The target is a DinB family protein from Flavobacterium sp.

Target sequence: MSQNFLITTSLRNWEEQNKRLLNLVDYLSDEQLKSEIAPTKNTGIYLLGHLAAINYGMIVLFGLAENPQPQLDTIFLFNADKAITHNYKVSNLREVLTQSIKDLGEKLKLLTDLDWLDRHNNISVEEFKTQPHRNKINVLVNRTLHLSYHLGQLSLLKK

Starting nanobody (both chains are numbered sequentially): QVQLQESGGGLVQAGGSLRLSCAASGTTESIEAGGWYRQAPGKEREFVAAIIRRRYTYYADSVKGRFTISRDNAKNTVYLQMNSLKPEDTAVYYCAVALDNGFEAEDFRYWGQGTQVTVSS

In silico complex, binder last:
Amino acid sequence: MSQNFLITTSLRNWEEQNKRLLNLVDYLSDEQLKSEIAPTKNTGIYLLGHLAAINYGMIVLFGLAENPQPQLDTIFLFNADKAITHNYKVSNLREVLTQSIKDLGEKLKLLTDLDWLDRHNNISVEEFKTQPHRNKINVLVNRTLHLSYHLGQLSLLKK
Amino acid sequence: QVQLQESGGGLVQAGGSLRLSCAASGTTESIEAGGWYRQAPGKEREFVAAIIRRRYTYYADSVKGRFTISRDNAKNTVYLQMNSLKPEDTAVYYCAVALDNGFEAEDFRYWGQGTQVTVSS
């Protein structure tokens, strides 16, 4: 258990937003998830894959494991919705998202308080000397904000 | 205003090579992420490669092992070395950059006009 209350609070916020996300996704039907959140905007299924890709990207950023599903980056992160033909069904993406949250959550427990204050993998030791804010806890907070942004978008599907 | 200029496109036979360049001007900020996208006629624009900061590279499966993305920080320039070219690589190639934090396609706010790559069989 972390002794730093700011780290503990940040982790609790991440867990709470994921709980809200999973509750919303469970509430939404497959048909709702296939729909665009607004005309010409991303579909629910794209956002599920997108959030899963982000979760596995965090595991890599924190130096905790290799990305177990790197194809998600091509389909759901670096390409626009529908730019890549893929065979994922809604049920597959529900499972991928849920598993990505679980996998990341288990891996986060391996980080010590000092690890959280250390640089993430996309920043070099040299860059960190002049940009000390580019640490793992900053990534967690930033990705929690990003998650909450997409949670708000997904809520538009409830109708 | 930030401007991107692509160069290095053209016509090449299958199996050949081309090197694309993308030079950023109109800014004093360093490129955080550089990327290449392509669009064939009648298709959606699709991701080809990205480089985050200096070293973290990402590639579409269709080009992995054949294409190499790199950057020159001093020249604010991103490169795409394309080897073993195939007819299906024929497309307009667009350079894109992010100047602050770049983790995803939406972070690429600056785009070039595109350069044509045509690979004949």
């Amino acid at each position: 258990m972390s002794q730093n209350f700011l780290i503990t609070t940040s982790l609790r916020n991440w867990e709470e937003q994921n709980k809200r996300l999973l509750n919303l996704v469970d509430y939404l039907s497959d048909e709702q998830l296939k729909s665009e959140i607004a005309p010409t905007k991303n579909t629910g299924i794209y956002l599920l894959g997108h959030l899963a890709a982000i979760n596995y990207g965090m595991i890599v950023l924190f130096g905790l494991a290799e990305n177990p599903q790197p194809q998600l980056d091509t389909i759901f992160l670096f390409n626009a919705d529908k730019a890549i033909t893929h065979n994922y069904k809604v049920s597959n993406l529900r499972e991928v998202l849920t598993q990505s949250i679980k996998d990341l959550g288990e891996k986060l427990k391996l980080l010590t308080d000092l690890d959280w204050l250390d640089r993430h993998n996309n920043i070099s030791v040299e860059e960190f000397k002049t940009q000390p804010h580019r640490n793992k806890i900053n990534v967690l907070v930033n990705r929690t904000l990003h998650l909450s942004y997409h949670l708000g978008q997904l809520s538009l599907l409830k109708k | 205003q930030v401007q991107l200029q692509e160069s290095g496109g053209g016509l090449v036979q299958a199996g050949g090579s081309l090197r694309l360049s993308c030079a950023a001007s109109g800014t004093t900020e360093s490129i955080e992420a550089g990327g290449w996208y392509r669009q064939a006629p009648g298709k959606e624009r699709e991701f080809v490669a990205a480089i985050i900061r200096r070293r973290y590279t990402y590639y579409a499966d269709s080009v992995k092992g054949r294409f190499t993305i790199s950057r020159d920080n001093a020249k604010n320039t991103v490169y795409l070395q394309m080897n073993s070219l195939k007819p299906e690589d024929t497309a307009v190639y667009y350079c894109a950059v992010a100047l602050d934090n770049g983790f995803e396609a939406e972070d690429f706010r600056y785009w070039g006009q595109g350069t044509q790559v045509t690979v004949s069989s």

The structures and binding effects described here, however plausible, are computed rather than measured.

Q: What does Y56F in the nanobody's CDR2 do?

A: It is predicted to strengthen binding. Tyr56 rests against target Asn122 alone, whereas Phe56 also reaches Val60, Leu61 and Asn121, and binder residues 52 and 56 gain backbone hydrogen bonds to Asn122. This partly nonpolar patch probably prefers a ring without a hydroxyl. The variant becomes the template for further substitutions.

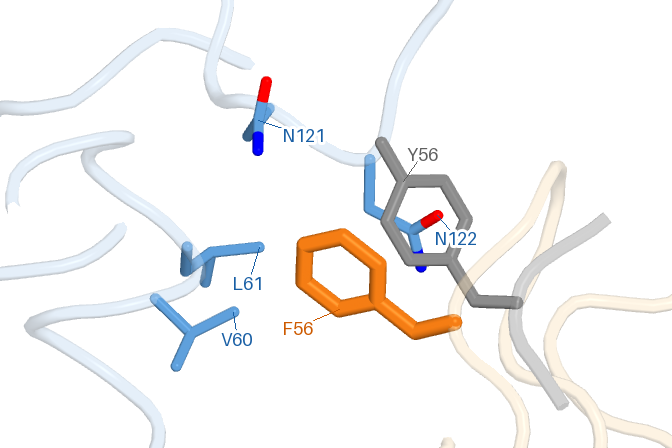
Y56F, with the old side chain gray, the new one orange, and target Val60, Leu61, Asn121 and Asn122 blue. Throughout, dashed lines are the polar contacts of just the one model drawn; the description keeps to bonds found in a majority of the models.

Q: How does R53N, also in CDR2, fare?

A: It is computed to be unfavorable. Arg53 forms a salt bridge with target Glu127 and lies against Arg134 despite their like charges. Asn53 contacts target Asn122 instead, the pose shifts, and binder Phe56 loses target Leu61. The template is unchanged.

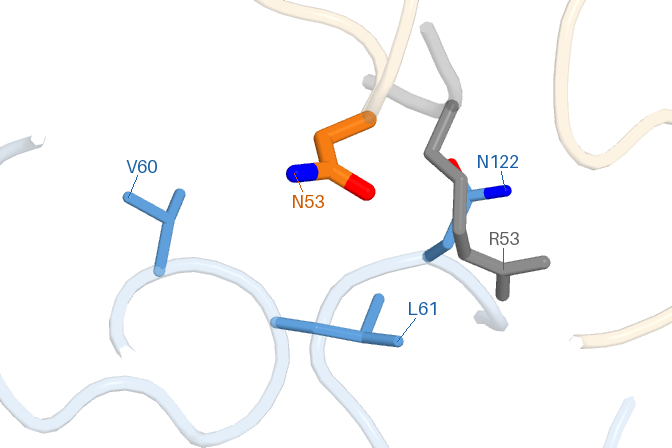
R53N near target Val60, Leu61 and Asn122, with the old binder overlaid on the new pose.

Q: What follows from E104D in CDR3?

A: Affinity is expected to drop, so Glu104 stays. Both side chains touch target His50 and Leu77, but only glutamate hydrogen-bonds to His50 and His146. Aspartate, one methylene shorter, probably cannot reach far enough.

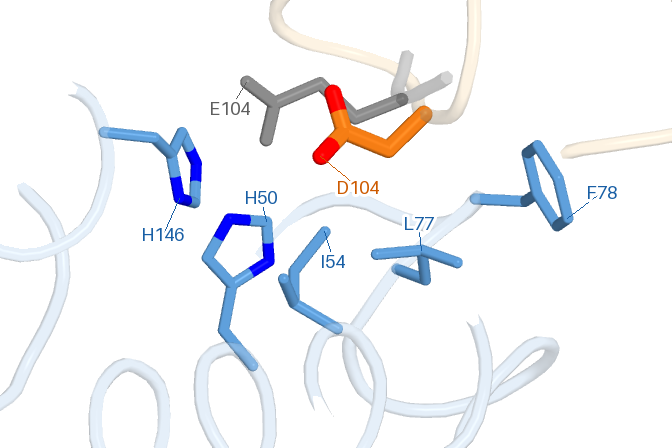
E104D with target His50, Leu77 and His146.

Q: What happens with R53A?

A: It is predicted to weaken binding greatly and is not kept. Alanine cannot reproduce arginine's contacts with target Glu127 and Arg134. That may be the cause, but the variant has no reliable pose to inspect.

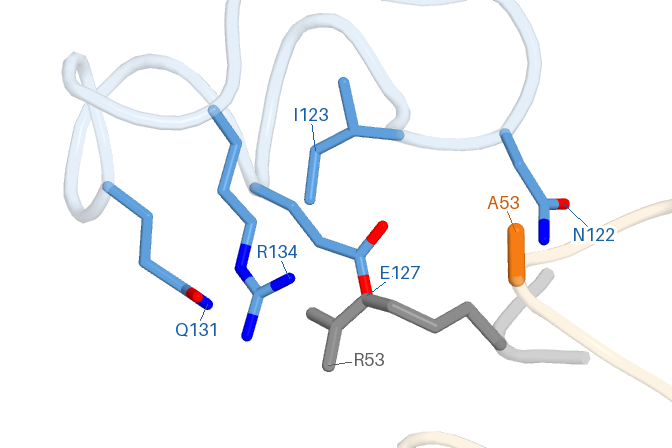
R53A overlaid on the earlier pose, near target Glu127 and Arg134.

Q: What is the effect of E32Q in CDR1?

A: It is computed to be strongly unfavorable, and Glu32 remains. A neutral amide cannot form glutamate's salt bridge with target Arg134, which may offset repulsion from binder Arg53. The variant's placement is too uncertain to confirm this.

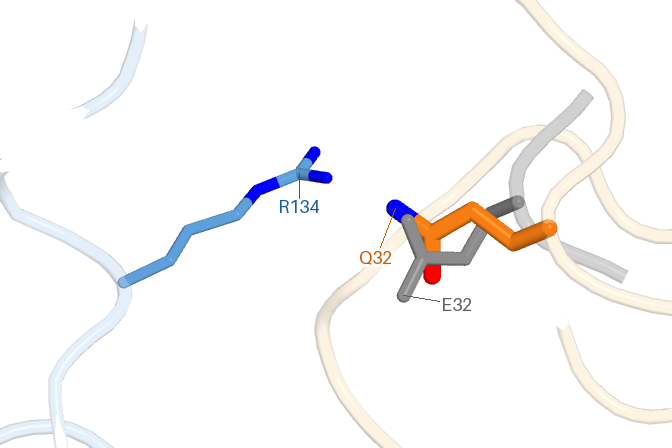
E32Q beside target Arg134.

Q: How does R53D compare with the template?

A: It is expected to reduce affinity sharply and is dropped. No dependable pose emerges, though an acid replacing Arg53 would plausibly repel its former partner, target Glu127.

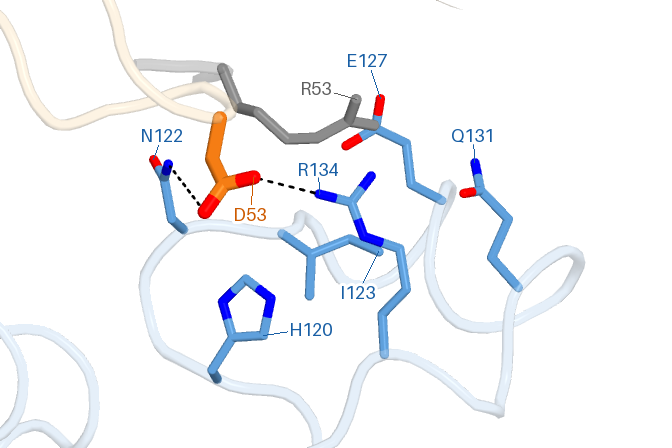
R53D with target Asn122, Glu127 and Arg134.

Q: What does E104H do?

A: Binding is predicted to weaken, leaving the template as it is. His104 still touches target His50 and Leu77 but lacks glutamate's hydrogen bonds to His50 and His146. Binder Phe47 also loses its backbone hydrogen bond to target Asn79. An imidazole seems a poor substitute for the carboxylate.

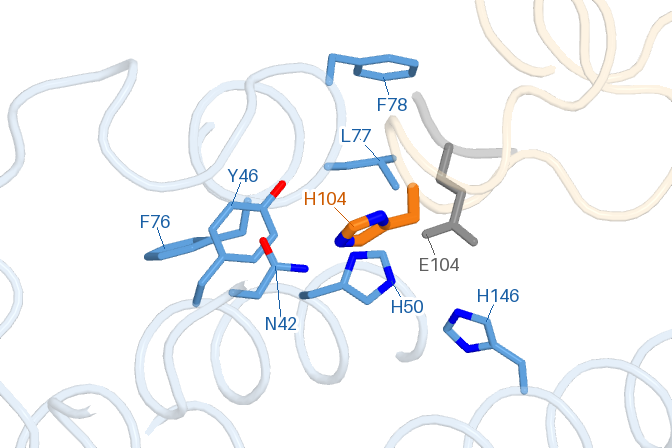
E104H with target His50, Leu77 and His146.

Q: What about A105I, next along CDR3?

A: It is expected to enhance affinity greatly. Ile105 keeps alanine's backbone hydrogen bond with target Leu77 and its contact with Phe78, while extending to Asn79 and Ala80. The branched side chain probably fills space beside this target loop. The template now carries Y56F/A105I.

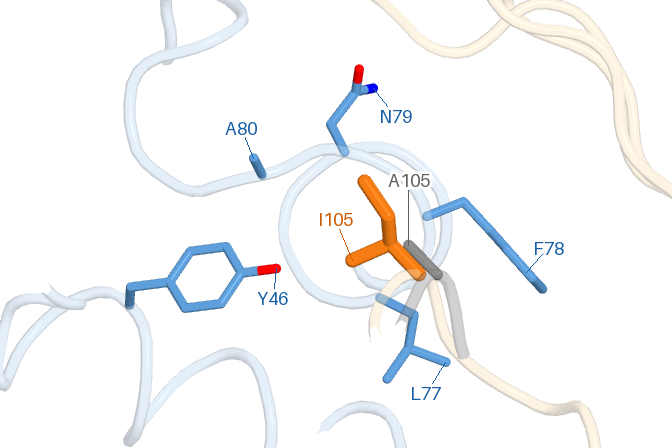
A105I with target Leu77, Phe78, Asn79 and Ala80.

Q: How does N101W in CDR3 fare?

A: It is computed to be favorable and joins the template. Asn101 only grazes target Arg134 and Asn142, whereas Trp101 lies against Phe78. Binder Arg55 and Phe103 gain backbone hydrogen bonds to target Asn122 and His50, respectively. Aromatic packing and these bonds apparently outweigh the losses, which include binder Glu32's salt bridge.

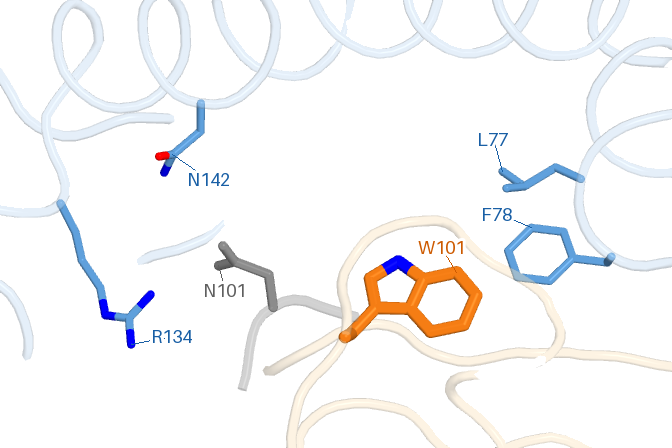
N101W with target Phe78, Arg134 and Asn142.

Q: What results from F56L?

A: Predicted binding is about the same, and Phe56 stays. Leu56 touches target Asn122 and makes a backbone hydrogen bond to it, but gives up Val60, Leu61 and Asn121. The contacts do not explain why this costs so little.

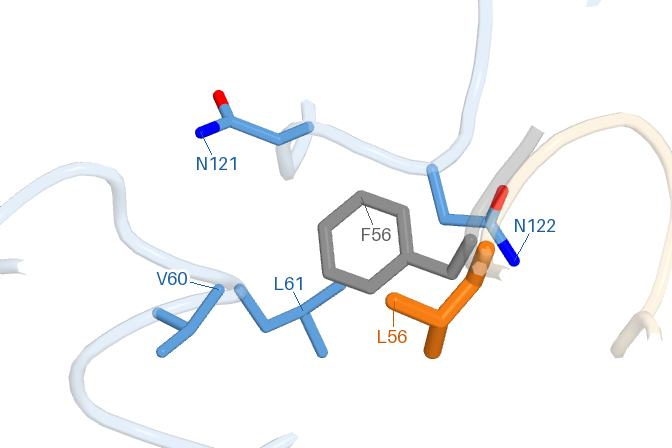
F56L with target Val60, Leu61, Asn121 and Asn122.

Q: What does the reversion F56Y do?

A: It is expected to reduce affinity and is not adopted. Tyr56 now touches the same four target residues as phenylalanine and adds a hydrogen bond to the Val60 backbone. That bond may not repay the cost of stripping water from the hydroxyl.

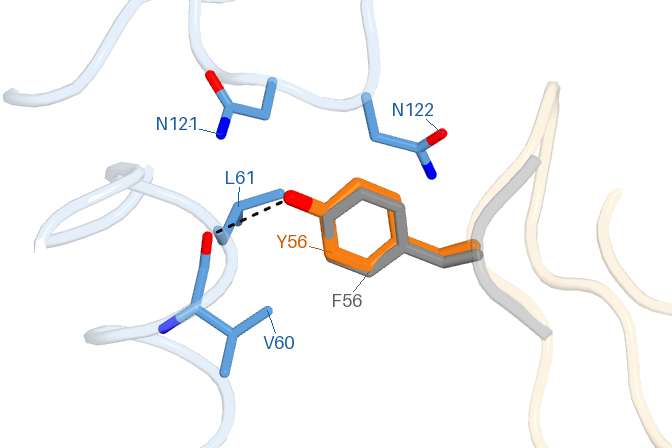
F56Y with target Val60, Leu61, Asn121 and Asn122.

Q: How does E104D behave on the current template?

A: It is again computed to be unfavorable, so Glu104 is retained. Here glutamate hydrogen-bonds to target His146 and His150, while aspartate makes no lasting contact. Reach again seems to matter.

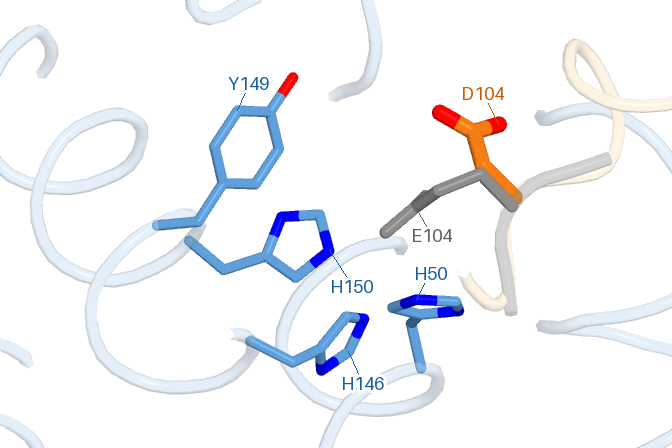
E104D with target His50, His146 and His150.

Q: And E104N?

A: This variant is predicted to weaken binding greatly and is set aside. Asn104 touches target His50 and Leu77 but lacks the bonds to His146 and His150, and binder Phe103 loses its backbone bond to His50. Losing charge as well as length probably outweighs the contacts regained elsewhere.

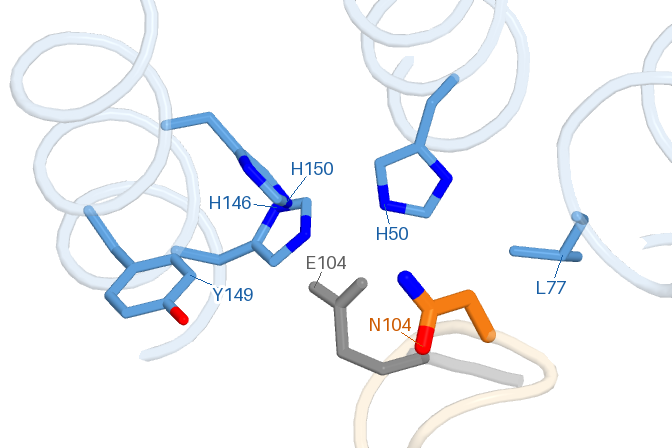
E104N with target His50, Leu77, His146 and His150.

Q: What is the effect of Y58M in CDR2?

A: Affinity is expected to fall, and the template keeps Tyr58. Either side chain contacts target Asp73 and Phe78, but with methionine, binder Phe56 loses target Val60, Leu61 and Asn121. The rigid tyrosine ring may help position its neighbor.

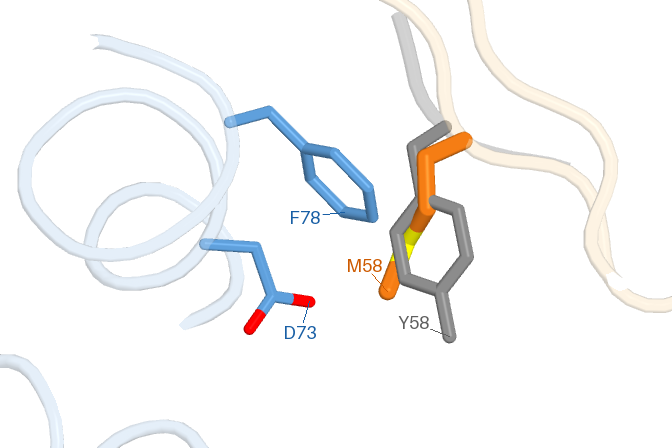
Y58M with target Asp73 and Phe78.

Q: What happens with I105Y?

A: It is computed to be strongly unfavorable, so Ile105 stays. In this template isoleucine contacts target Asn79 and Ala80, and tyrosine adds Phe78 and a backbone hydrogen bond with Leu77. The salt bridges of binder Glu32 and Arg53 return, but CDR2 loses packing against target Arg134 and Ser124 and a hydrogen bond to Asn122. The bulky ring may change how the nanobody sits, though the contacts alone do not explain so large a penalty.

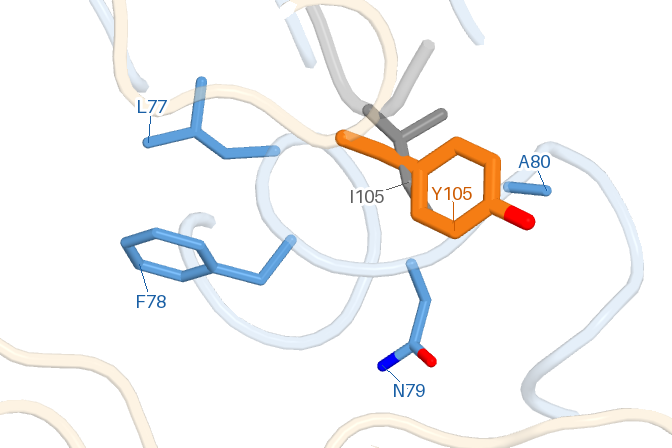
I105Y with target Leu77, Phe78, Asn79 and Ala80.

The best design carries Y56F/N101W/A105I. It is predicted to bind far more strongly than the starting nanobody, through a confidently modelled interface.

Final sequence: QVQLQESGGGLVQAGGSLRLSCAASGTTESIEAGGWYRQAPGKEREFVAAIIRRRFTYYADSVKGRFTISRDNAKNTVYLQMNSLKPEDTAVYYCAVALDWGFEIEDFRYWGQGTQVTVSS

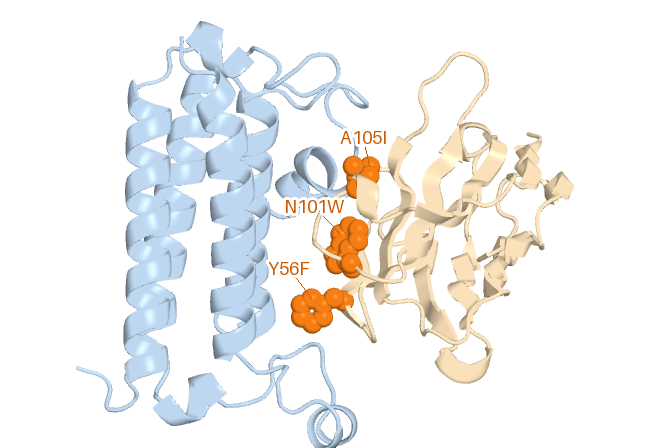
The final complex, with the target pale blue, the binder pale orange and the substituted side chains as orange spheres.

The predictions favor a binder that surrounds target Phe78 with aromatic and nonpolar side chains, here Phe47, Ala50, Ile52, Tyr58 and Trp101, while framework Tyr37 hydrogen-bonds to its backbone. Beside target Asn79 and Ala80, they favor a medium-sized hydrophobic residue at binder position 105, with isoleucine ahead of both alanine and tyrosine. Binder position 56 suits phenylalanine or leucine, and position 104 suits glutamate, apparently for its charge and its reach to the target's histidines.

They also favor keeping binder Glu32 and Arg53, although these were varied only on an earlier template and their salt bridges are absent from the final model. They argue against tyrosine at binder positions 56 and 105, methionine at 58, and aspartate, asparagine or histidine at 104, even where the substitution adds contacts.